# Mutating an antibody Fv against CheA

The target was chemotaxis protein CheA from Aquisphaera, possibly a single domain of it: MAVSDANSDMFREMFFEEARELLETLDSGLSGDGPPGDSPKRWDPVYRAAHSLKGAAAMVGLAGISQQALAMEKALGQLRTGAAAWGAEISQSLGGQRARLVELIDDEEKRFRAP

The starting Fv, numbered sequentially along each chain: VH: QVQLQQSGAELVKPGASVKLSCKASGYISAFDFVYWVKQRPGQGLEWIGEIDSLFGFTNFNEKFKSKATLTVDKSSSTAYMQLSSLTSEDSAVYYCTREFQFDYWGQGTLVTVSA VL: DIQMTQSPASLSVSVGETVTITCRASENIRNALAWYQQKQGKSPQLLVYAASYLADGVPSRFSGSGSGTQYSLKINSLQSEDFGSYYCQHLYSDVFTFGGGTKLEIK

Structure prediction before any mutation:
């Protein structure tokens, strides 16, 4: 049986508090024509948010969230190098992935906060 | 622009530990990562690992996982790398870098391990 | 881990010549490749990101190209300030390994 300690709960609390801002970064970056700028480097902040969610979720033992963030990170990685172009198909796919990520985070946060 | 100021040169004995610092100034992204790179005299660059300045999660080149410990102090924008159980193989210049394209490099810290 | 094989290890050339340095990745890195220049006793400086985009302030005589597993840095009409060491690095995933480097020396 795993027993939570104060440090473990503190890191999960921090994860859930900060995840909202990272999800907002993803939502803003995936809107319309994507982030401002003329080069693929414009995607770096959006890529960074997915990378942070992947790493932070893994650190606090939230493997499902980490796996979903990894999938987004890989797609955003191709956008930030120009290997893929922003368009309707990629926009739809990443939008769906963000929605699934939100659902996973909400689910785990409810579990974390349950008495 | 971002400037990275690293701590001064270290002369240390085998078996000791050393803690190097990397302080950022100027404009940086809220989700910035700090990367560390090793270069032995006359040798190439080796990526040591990364630390997320927001969550503090780490990712390492397996070669350095038991050698290096990474931390950040978010309030002072300072990252740290501690190197343990020093040997002559650890004598090198150590760089910190910021941003995913490694746009910004510190000036490097020379560590010399000498009996 | 993705391994980066850089060639040649060293090159002796004259000012005005054209140089090509290559970097091969052990798997497809989707253009997530950077090139750096390091002059003796200095920190590395970014030259190229995302395989083919020049960093700010880099002269147009530098160019990056490639895709998949094969990438190149080309320096047209070498200047005296271009001598030094050059490194590729993948930024694709996990461990961001460097190539072994290329030392560019005056003939």
């Amino acid at each position: 049986m795993a027993v939570s300690d104060a440090n473990s709960d503190m890191f999960r609390e921090m994860f859930f508090e900060e995840a909202r801002e990272l999800l907002e970064t993803l939502d803003s970056g995936l809107s319309g024509d994507g982030p401002p700028g003329d080069s693929p480097k414009r995607w770096d902040p959006v890529y960074r948010a997915a990378h942070s969610l992947k790493g932070a979720a893994a650190m606090v033992g939230l493997a499902g969230i980490s796996q979903q963030a990894l999938a987004m990170e890989k797609a955003l990685g191709q956008l930030r190098t120009g290997a893929a172009a922003w368009g309707a198909e990629i926009s739809q796919s990443l939008g769906g992935q963000r929605a699934r990520l939100v659902e996973l985070i909400d689910d785990e946060e409810k579990r974390f906060r349950a008495p | 622009q971002v400037q990275l100021q690293q701590s001064g040169a270290e002369l240390v004995k085998p078996g000791a530990s050393v803690k190097l610092s990397c302080k950022a100034s100027g404009y940086i992204s809220a989700f910035d990562f700090v990367y560390w790179v090793k270069q032995r005299p006359g040798q190439g660059l080796e990526w040591i690992g990364e630390i997320d300045s927001l969550f503090g999660f780490t990712n390492f080149n397996e070669k350095f996982k038991s050698k290096a410990t990474l931390t950040v102090d978010k309030s002072s924008s300072t990252a740290y790398m501690q190197l343990s159980s020093l040997t002559s193989e650890d004598s090198a210049v150590y760089y910190c870098t910021r941003e995913f394209q490694f746009d910004y490099w510190g000036q490097g810290t020379l560590v010399t391990v000498s009996a | 881990d993705i391994q980066m094989t850089q060639s040649p290890a060293s090159l002796s050339v004259s000012v005005g010549e054209t140089v090509t340095i290559t970097c091969r990745a052990s798997e497809n890195i989707r253009n997530a490749l950077a090139w750096y220049q390091q002059k003796q006793g200095k920190s590395p400086q970014l030259l190229v990101y995302a395989a083919s985009y020049l960093a700010d302030g880099v002269p147009s005589r530098f160019s990056g190209s490639g895709s998949g597993t094969q990438y190149s840095l080309k320096i047209n009409s070498l200047q005296s300030e271009d001598f030094g060491s050059y490194y590729c690095q993948h930024l694709y995933s996990d461990v961001f390994t460097f190539g072994g480097g290329t030392k560019l020396e005056i003939k």

All structures and binding outcomes here are computed predictions, with no affinity measurements behind them.

1. Heavy Ser29Ile/Phe55Pro/Phe57Tyr was made on the starting Fv, the first parent. Ser29 in CDR-H1 had hydrogen-bonded to target Arg48, while in CDR-H2 Phe55 lay against target Phe15, Glu18, Leu22, Ser52 and Ala56, and Phe57 against Ser52, Gly55, Ala56 and Met59. The variant ranked lower. It docked differently, with Ile29 and Pro55 disengaged and Tyr57 grazing target Gln67, perhaps because proline removed an aromatic anchor and constrained the loop.

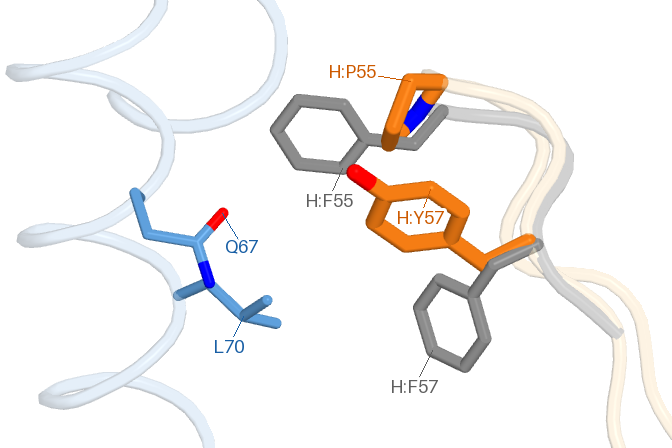
Heavy Phe55Pro/Phe57Tyr near target Gln67 and Leu70, with the parent overlaid on the new pose (old side chains gray, new orange, target blue). Throughout, dashed lines are the polar contacts of just the one model drawn; only those that persist from model to model count as bonds in the text.

2. Heavy Phe33Leu/Phe57Ile with light Tyr49Ser replaced aromatics resting on target Arg48, His51 and Ser52 (Phe33, CDR-H1), the patch around Gly55 (Phe57) and Lys41 (Tyr49, framework). This was predicted to impair binding severely. No reliable complex emerged, possibly because the smaller side chains could not cover the same surface.

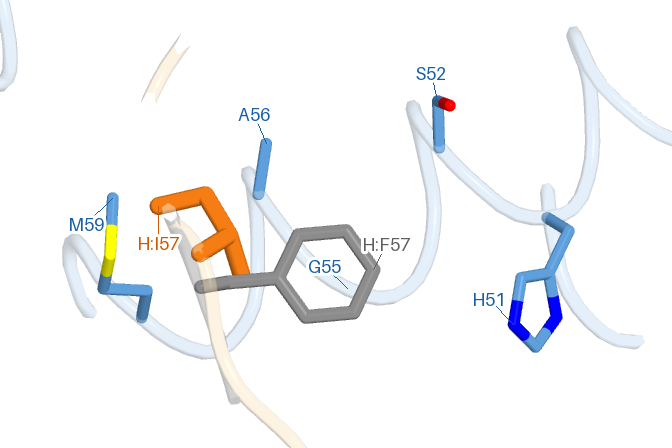
Heavy Phe57Ile, overlaid on the parent's pose, by target Ser52, Gly55 and Met59.

3. Light Arg30Asn/Ala32Tyr altered CDR-L1, where Arg30 touched target Gln78 and made a backbone hydrogen bond to Thr81, which Ala32 only brushed. The variant came out far behind in the prediction. Its placement was uncertain; asparagine may have lacked the reach, or tyrosine the room.

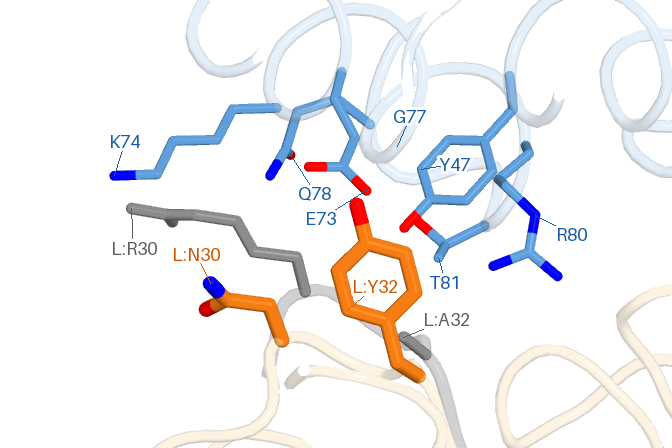
Light Arg30Asn/Ala32Tyr near target Gln78, Arg80 and Thr81.

4. Heavy Phe55Gln/Phe57Asn with light Ala32Gln put amides in place of the CDR-H2 rings around target Ala56 and the methyl near Thr81. Affinity was expected to fall sharply. There was no dependable pose, and polar groups probably suited the largely nonpolar patch under CDR-H2 poorly.

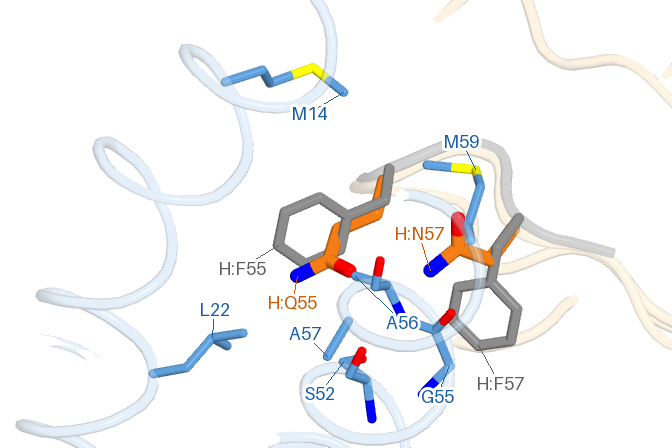
Heavy Phe55Gln/Phe57Asn, overlaid on the parent's pose, near target Leu22, Ala56 and Met59.

5. Heavy Asp52Ser/Phe57His/Gln101Glu changed Asp52 (CDR-H2), which skimmed target Ser52, along with Phe57 over target Gly55 and Gln101 (CDR-H3), which touched target Lys41 and hydrogen-bonded to Asp44. It ranked below the parent. Heavy Ser52 made no lasting contact, His57 kept most of the old packing, and Glu101 paired with target Arg80. That salt bridge apparently did not offset the losses, which included heavy Phe31 and Phe33 packing against target Arg48.

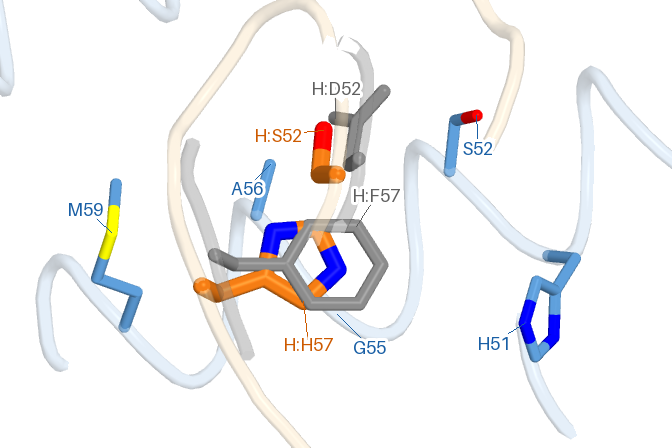
Heavy Asp52Ser/Phe57His beside target His51, Ser52 and Met59.

6. Heavy Ser29Gln/Leu54Asn with light Ala50Ser changed residues contacting target Arg48, Glu18 (from CDR-H2) and Thr81 (from CDR-L2), respectively. The combination was predicted to impair binding. Light Ser50 stayed on Thr81 and added a hydrogen bond to the target Arg80 backbone, but Gln29 and Asn54 scarcely reached their partners. Heavy Phe31, Phe55 and Gln101 also shed contacts, suggesting a looser fit overall.

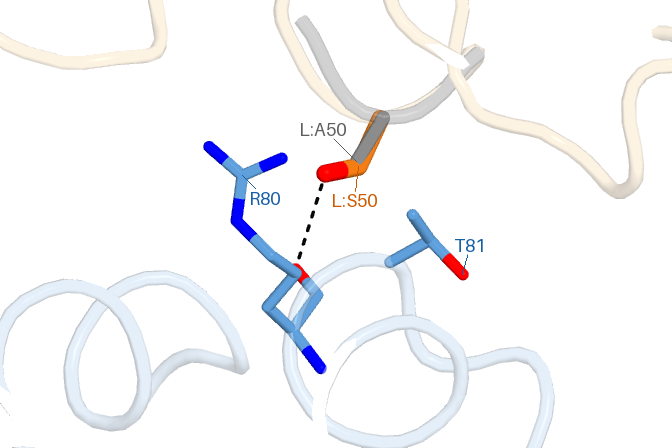
Light Ala50Ser beside target Arg80 and Thr81.

7. Heavy Leu54Asp placed an acid where leucine had leaned on target Glu18. The prediction was essentially unchanged, and the parent was kept. Asp54 left the target and the pose shifted. Heavy Phe31 and Phe33 lost packing, perhaps offset by a new salt bridge from heavy Asp32 to target Arg48 and a hydrogen bond from heavy Asp52 to target His51.

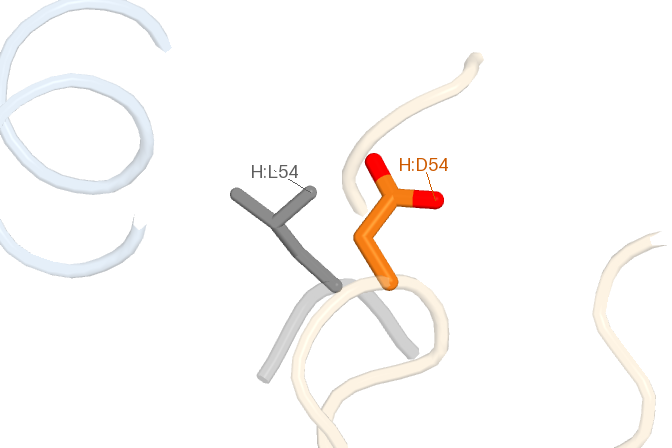
Heavy Leu54Asp, with the parent overlaid on the new pose and no target residue close enough to draw.

8. Heavy Phe33Trp/Phe100Trp with light Tyr53Lys enlarged the rings against target Arg48 and His51, including Phe100 of CDR-H3, and replaced the CDR-L2 tyrosine on target Pro40. The variant ranked much lower. It could not be placed with confidence, which might reflect crowding by the indoles or loss of the ring on proline.

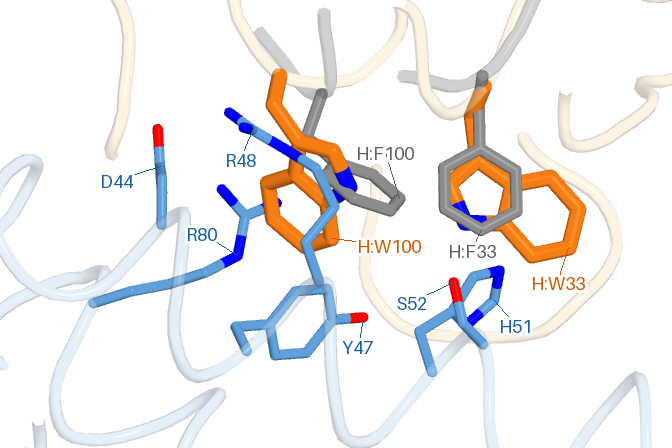
Heavy Phe33Trp/Phe100Trp, overlaid on the parent's pose, around target Tyr47, Arg48 and His51.

9. Heavy Phe55Asp/Phe100Met replaced the ring by target Phe15, Glu18 and Leu22 and the one on Tyr47, Arg48 and His51. A large reduction in affinity was expected. No convincing pose formed; burying a carboxylate beside Glu18 was a plausible cause, though methionine was not tested separately.

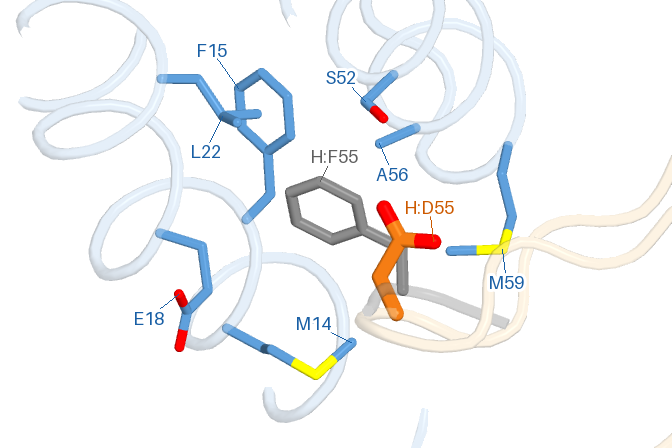
Heavy Phe55Asp, overlaid on the parent's pose, among target Phe15, Glu18 and Leu22.

10. Heavy Phe55Val alone put a small hydrophobic residue in place of the ring spanning target Phe15, Leu22 and Ala56. It came out far behind in the prediction. The docking again became unreliable, suggesting that this site needed size and shape as well as hydrophobicity.

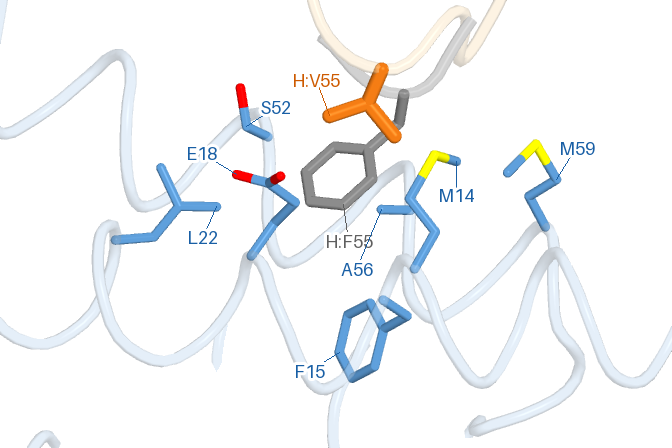
Heavy Phe55Val, overlaid on the parent's pose, near target Phe15, Leu22 and Ala56.

11. Heavy Ala30Arg/Phe100Ile changed a CDR-H1 alanine with no stable contact and the ring on target Tyr47, Arg48 and His51. The pair was predicted to improve binding and became the parent. Arg30 formed salt bridges with target Glu18 and Glu21, while Ile100 settled against Asp44, Tyr47 and Arg80. Either charge pairing or the more compact CDR-H3 side chain could have helped.

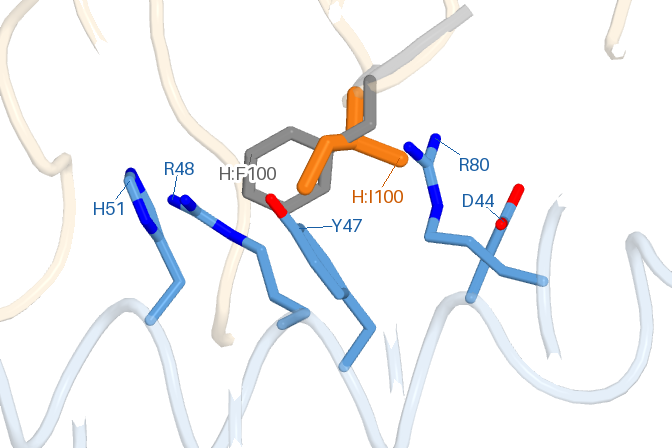
Heavy Phe100Ile among target Asp44, Tyr47, His51 and Arg80.

12. Heavy Arg30Asp reversed the charge that paired with target Glu18 and Glu21. The variant ranked level with the parent, which was retained. Asp30 sat near the like-charged Glu21, and heavy Phe31 lost contacts with target Glu21 and Arg48. The salt bridges therefore seemed to matter little, pointing indirectly to Ile100 for the preceding gain.

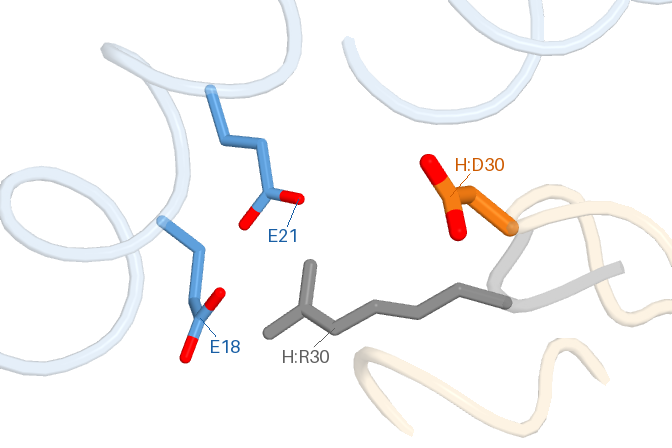
Heavy Arg30Asp beside target Glu18 and Glu21.

13. Light Phe96Tyr added a hydroxyl to a CDR-L3 ring that had no persistent target contact. This was expected to enhance affinity and was carried forward. Tyr96 just reached target Tyr47 and His51; heavy Gln101 gained a hydrogen bond to target Arg80, while heavy Phe31 lost its backbone bond to Arg48. These small changes did not clearly explain the gain.

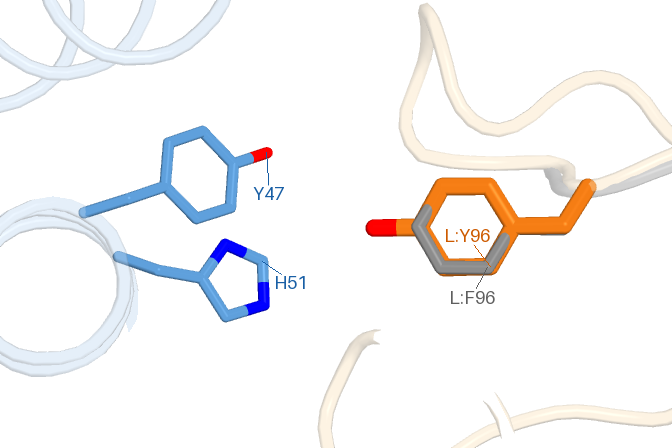
Light Phe96Tyr near target Tyr47 and His51.

14. Heavy Phe55Ile replaced the ring now lying on target Met14, Glu18, Leu22 and Ala56. Predicted binding was badly impaired. Ile55 held only Glu18 and Ala56, heavy Phe57 slipped off Ala56, and heavy Gln101 lost its bond to target Arg80. Like valine, a branched aliphatic side chain seemed unable to fill the site.

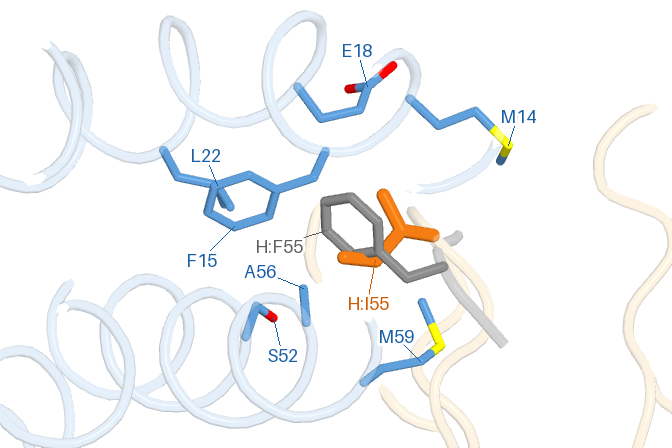
Heavy Phe55Ile among target Met14, Glu18, Leu22 and Ala56.

15. Heavy Ile100Phe with light Tyr53Lys restored the original ring where isoleucine met target Asp44, Tyr47, Arg48 and Arg80, and removed the tyrosine from Pro40. It ranked far lower, without a trustworthy pose. Since the starting Fv had docked with Phe100, suspicion fell on Lys53, also present in variant 8, though it was never isolated.

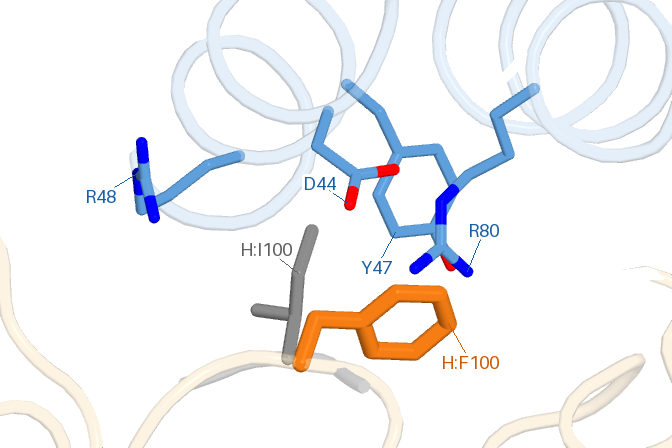
Heavy Ile100Phe, overlaid on the parent's pose, by target Asp44, Tyr47 and Arg80.

16. Heavy Phe57Trp/Ile100Val with light Asn31Gly enlarged the ring over target Gly55, trimmed the residue against Tyr47, and removed a CDR-L1 side chain brushing Thr81 and Ala83. The variant came out ahead in the prediction and became the parent. Trp57 extended the packing to target His51 and hydrogen-bonded to the Ser52 backbone, while heavy Asp52 also bonded to that serine. Val100 kept its neighbours and made a backbone hydrogen bond to target Arg80, as heavy Gln101 lost its own; Gly31 still grazed Thr81. A broad indole plausibly suited the flat glycine surface, but the credit could not be divided.

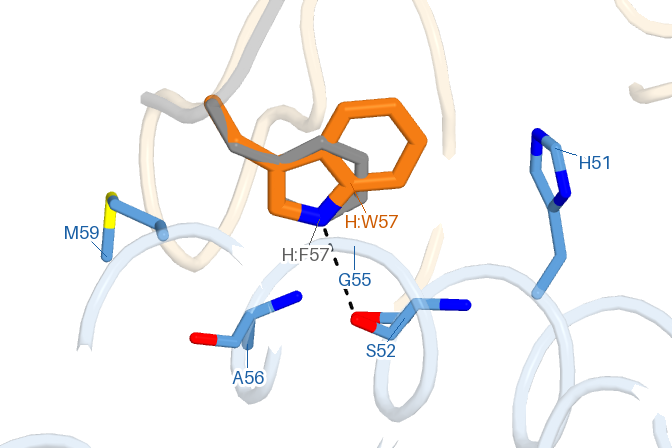
Heavy Phe57Trp over target His51, Ser52, Gly55 and Met59.

17. Heavy Phe31Val/Glu50Tyr/Asp52Trp replaced the CDR-H1 ring on target Glu21 and Leu22, and the CDR-H2 acids hydrogen-bonded to target His51 and Ser52. Affinity was expected to drop steeply. The pose shifted: Val31 hardly touched, Tyr50 was disengaged, Trp52 lay on target Ala56 and Met59, and heavy Phe55 left target Phe15 and Leu22. Bulky rings replacing the acids probably displaced the loop.

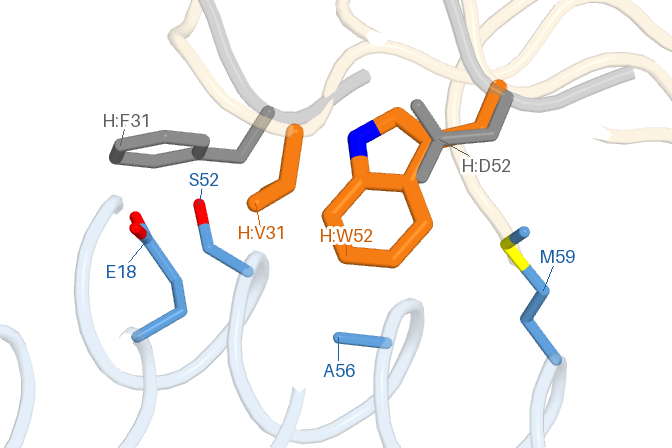
Heavy Phe31Val/Asp52Trp near target Glu18, Ser52 and Met59, with the parent overlaid on the new pose.

18. Heavy Arg30Asn/Phe31Val/Asp32Asn changed the salt-bridging arginine, the ring on target Glu21 and Leu22, and an aspartate skimming Arg48. It ranked about the same, so the parent stood. Asn30 hydrogen-bonded to target Glu21, Val31 packed against Arg48 and kept the backbone bond to it, and Asn32 remained marginal. Tolerance of Val31 here suggested that heavy positions 50 and 52 drove the loss in variant 17.

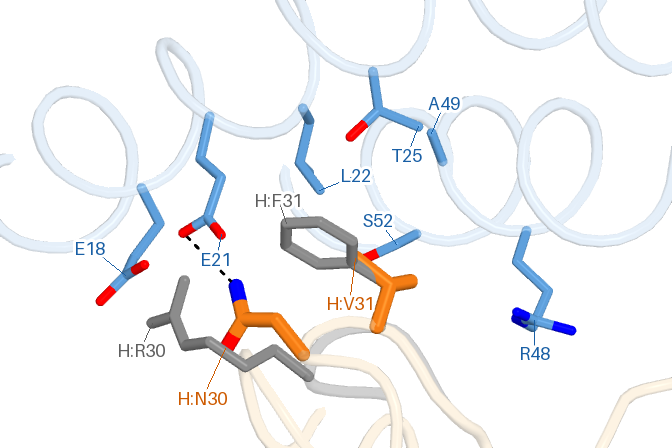
Heavy Arg30Asn/Phe31Val near target Glu21, Leu22 and Arg48.

Variant 16 was the best overall, ranking far higher than the start with a confidently modelled interface. It carried heavy Ala30Arg/Phe57Trp/Phe100Val and light Asn31Gly/Phe96Tyr.

Final sequence: VH: QVQLQQSGAELVKPGASVKLSCKASGYISRFDFVYWVKQRPGQGLEWIGEIDSLFGWTNFNEKFKSKATLTVDKSSSTAYMQLSSLTSEDSAVYYCTREVQFDYWGQGTLVTVSA VL: DIQMTQSPASLSVSVGETVTITCRASENIRGALAWYQQKQGKSPQLLVYAASYLADGVPSRFSGSGSGTQYSLKINSLQSEDFGSYYCQHLYSDVYTFGGGTKLEIK

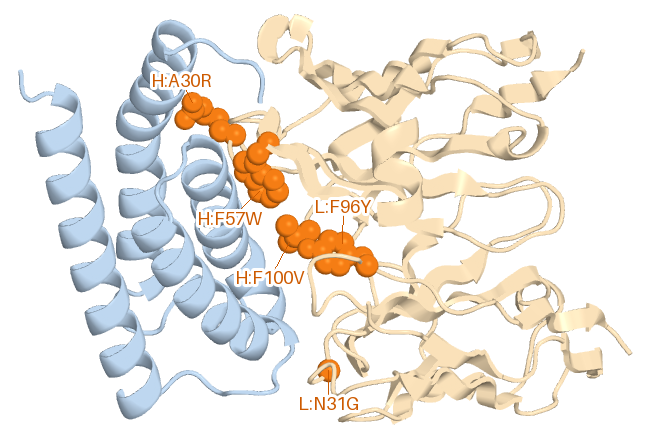
The final complex, with the target pale blue, the binder pale orange and side chains differing from the start as orange spheres.

The predictions favored aromatic coverage of the target's helical face. The clearest requirement was phenylalanine at heavy 55, against target Met14, Phe15, Leu22 and Ala56. Tyrosine at light 96 helped on its own, while tryptophan at heavy 57 over target Gly55 and a compact branched residue at heavy 100 by target Tyr47 were favored within combinations. Heavy 30, 31 and 54 appeared more permissive.

The best model also kept heavy Phe33 on target Arg48 and His51, light Tyr49 and Tyr53 on Lys41 and Pro40, and light Arg30 by Gln78 and Thr81. Heavy Glu50 and Asp52 hydrogen-bonded to target His51 and Ser52, and heavy Glu99 and Asp103, never mutated, paired with target Arg48 and Lys41. The predictions argued against aliphatic or polar replacements at heavy 55 and, less certainly, against bulky rings at heavy 50 and 52, lysine at light 53, or trading established packing for a new polar contact.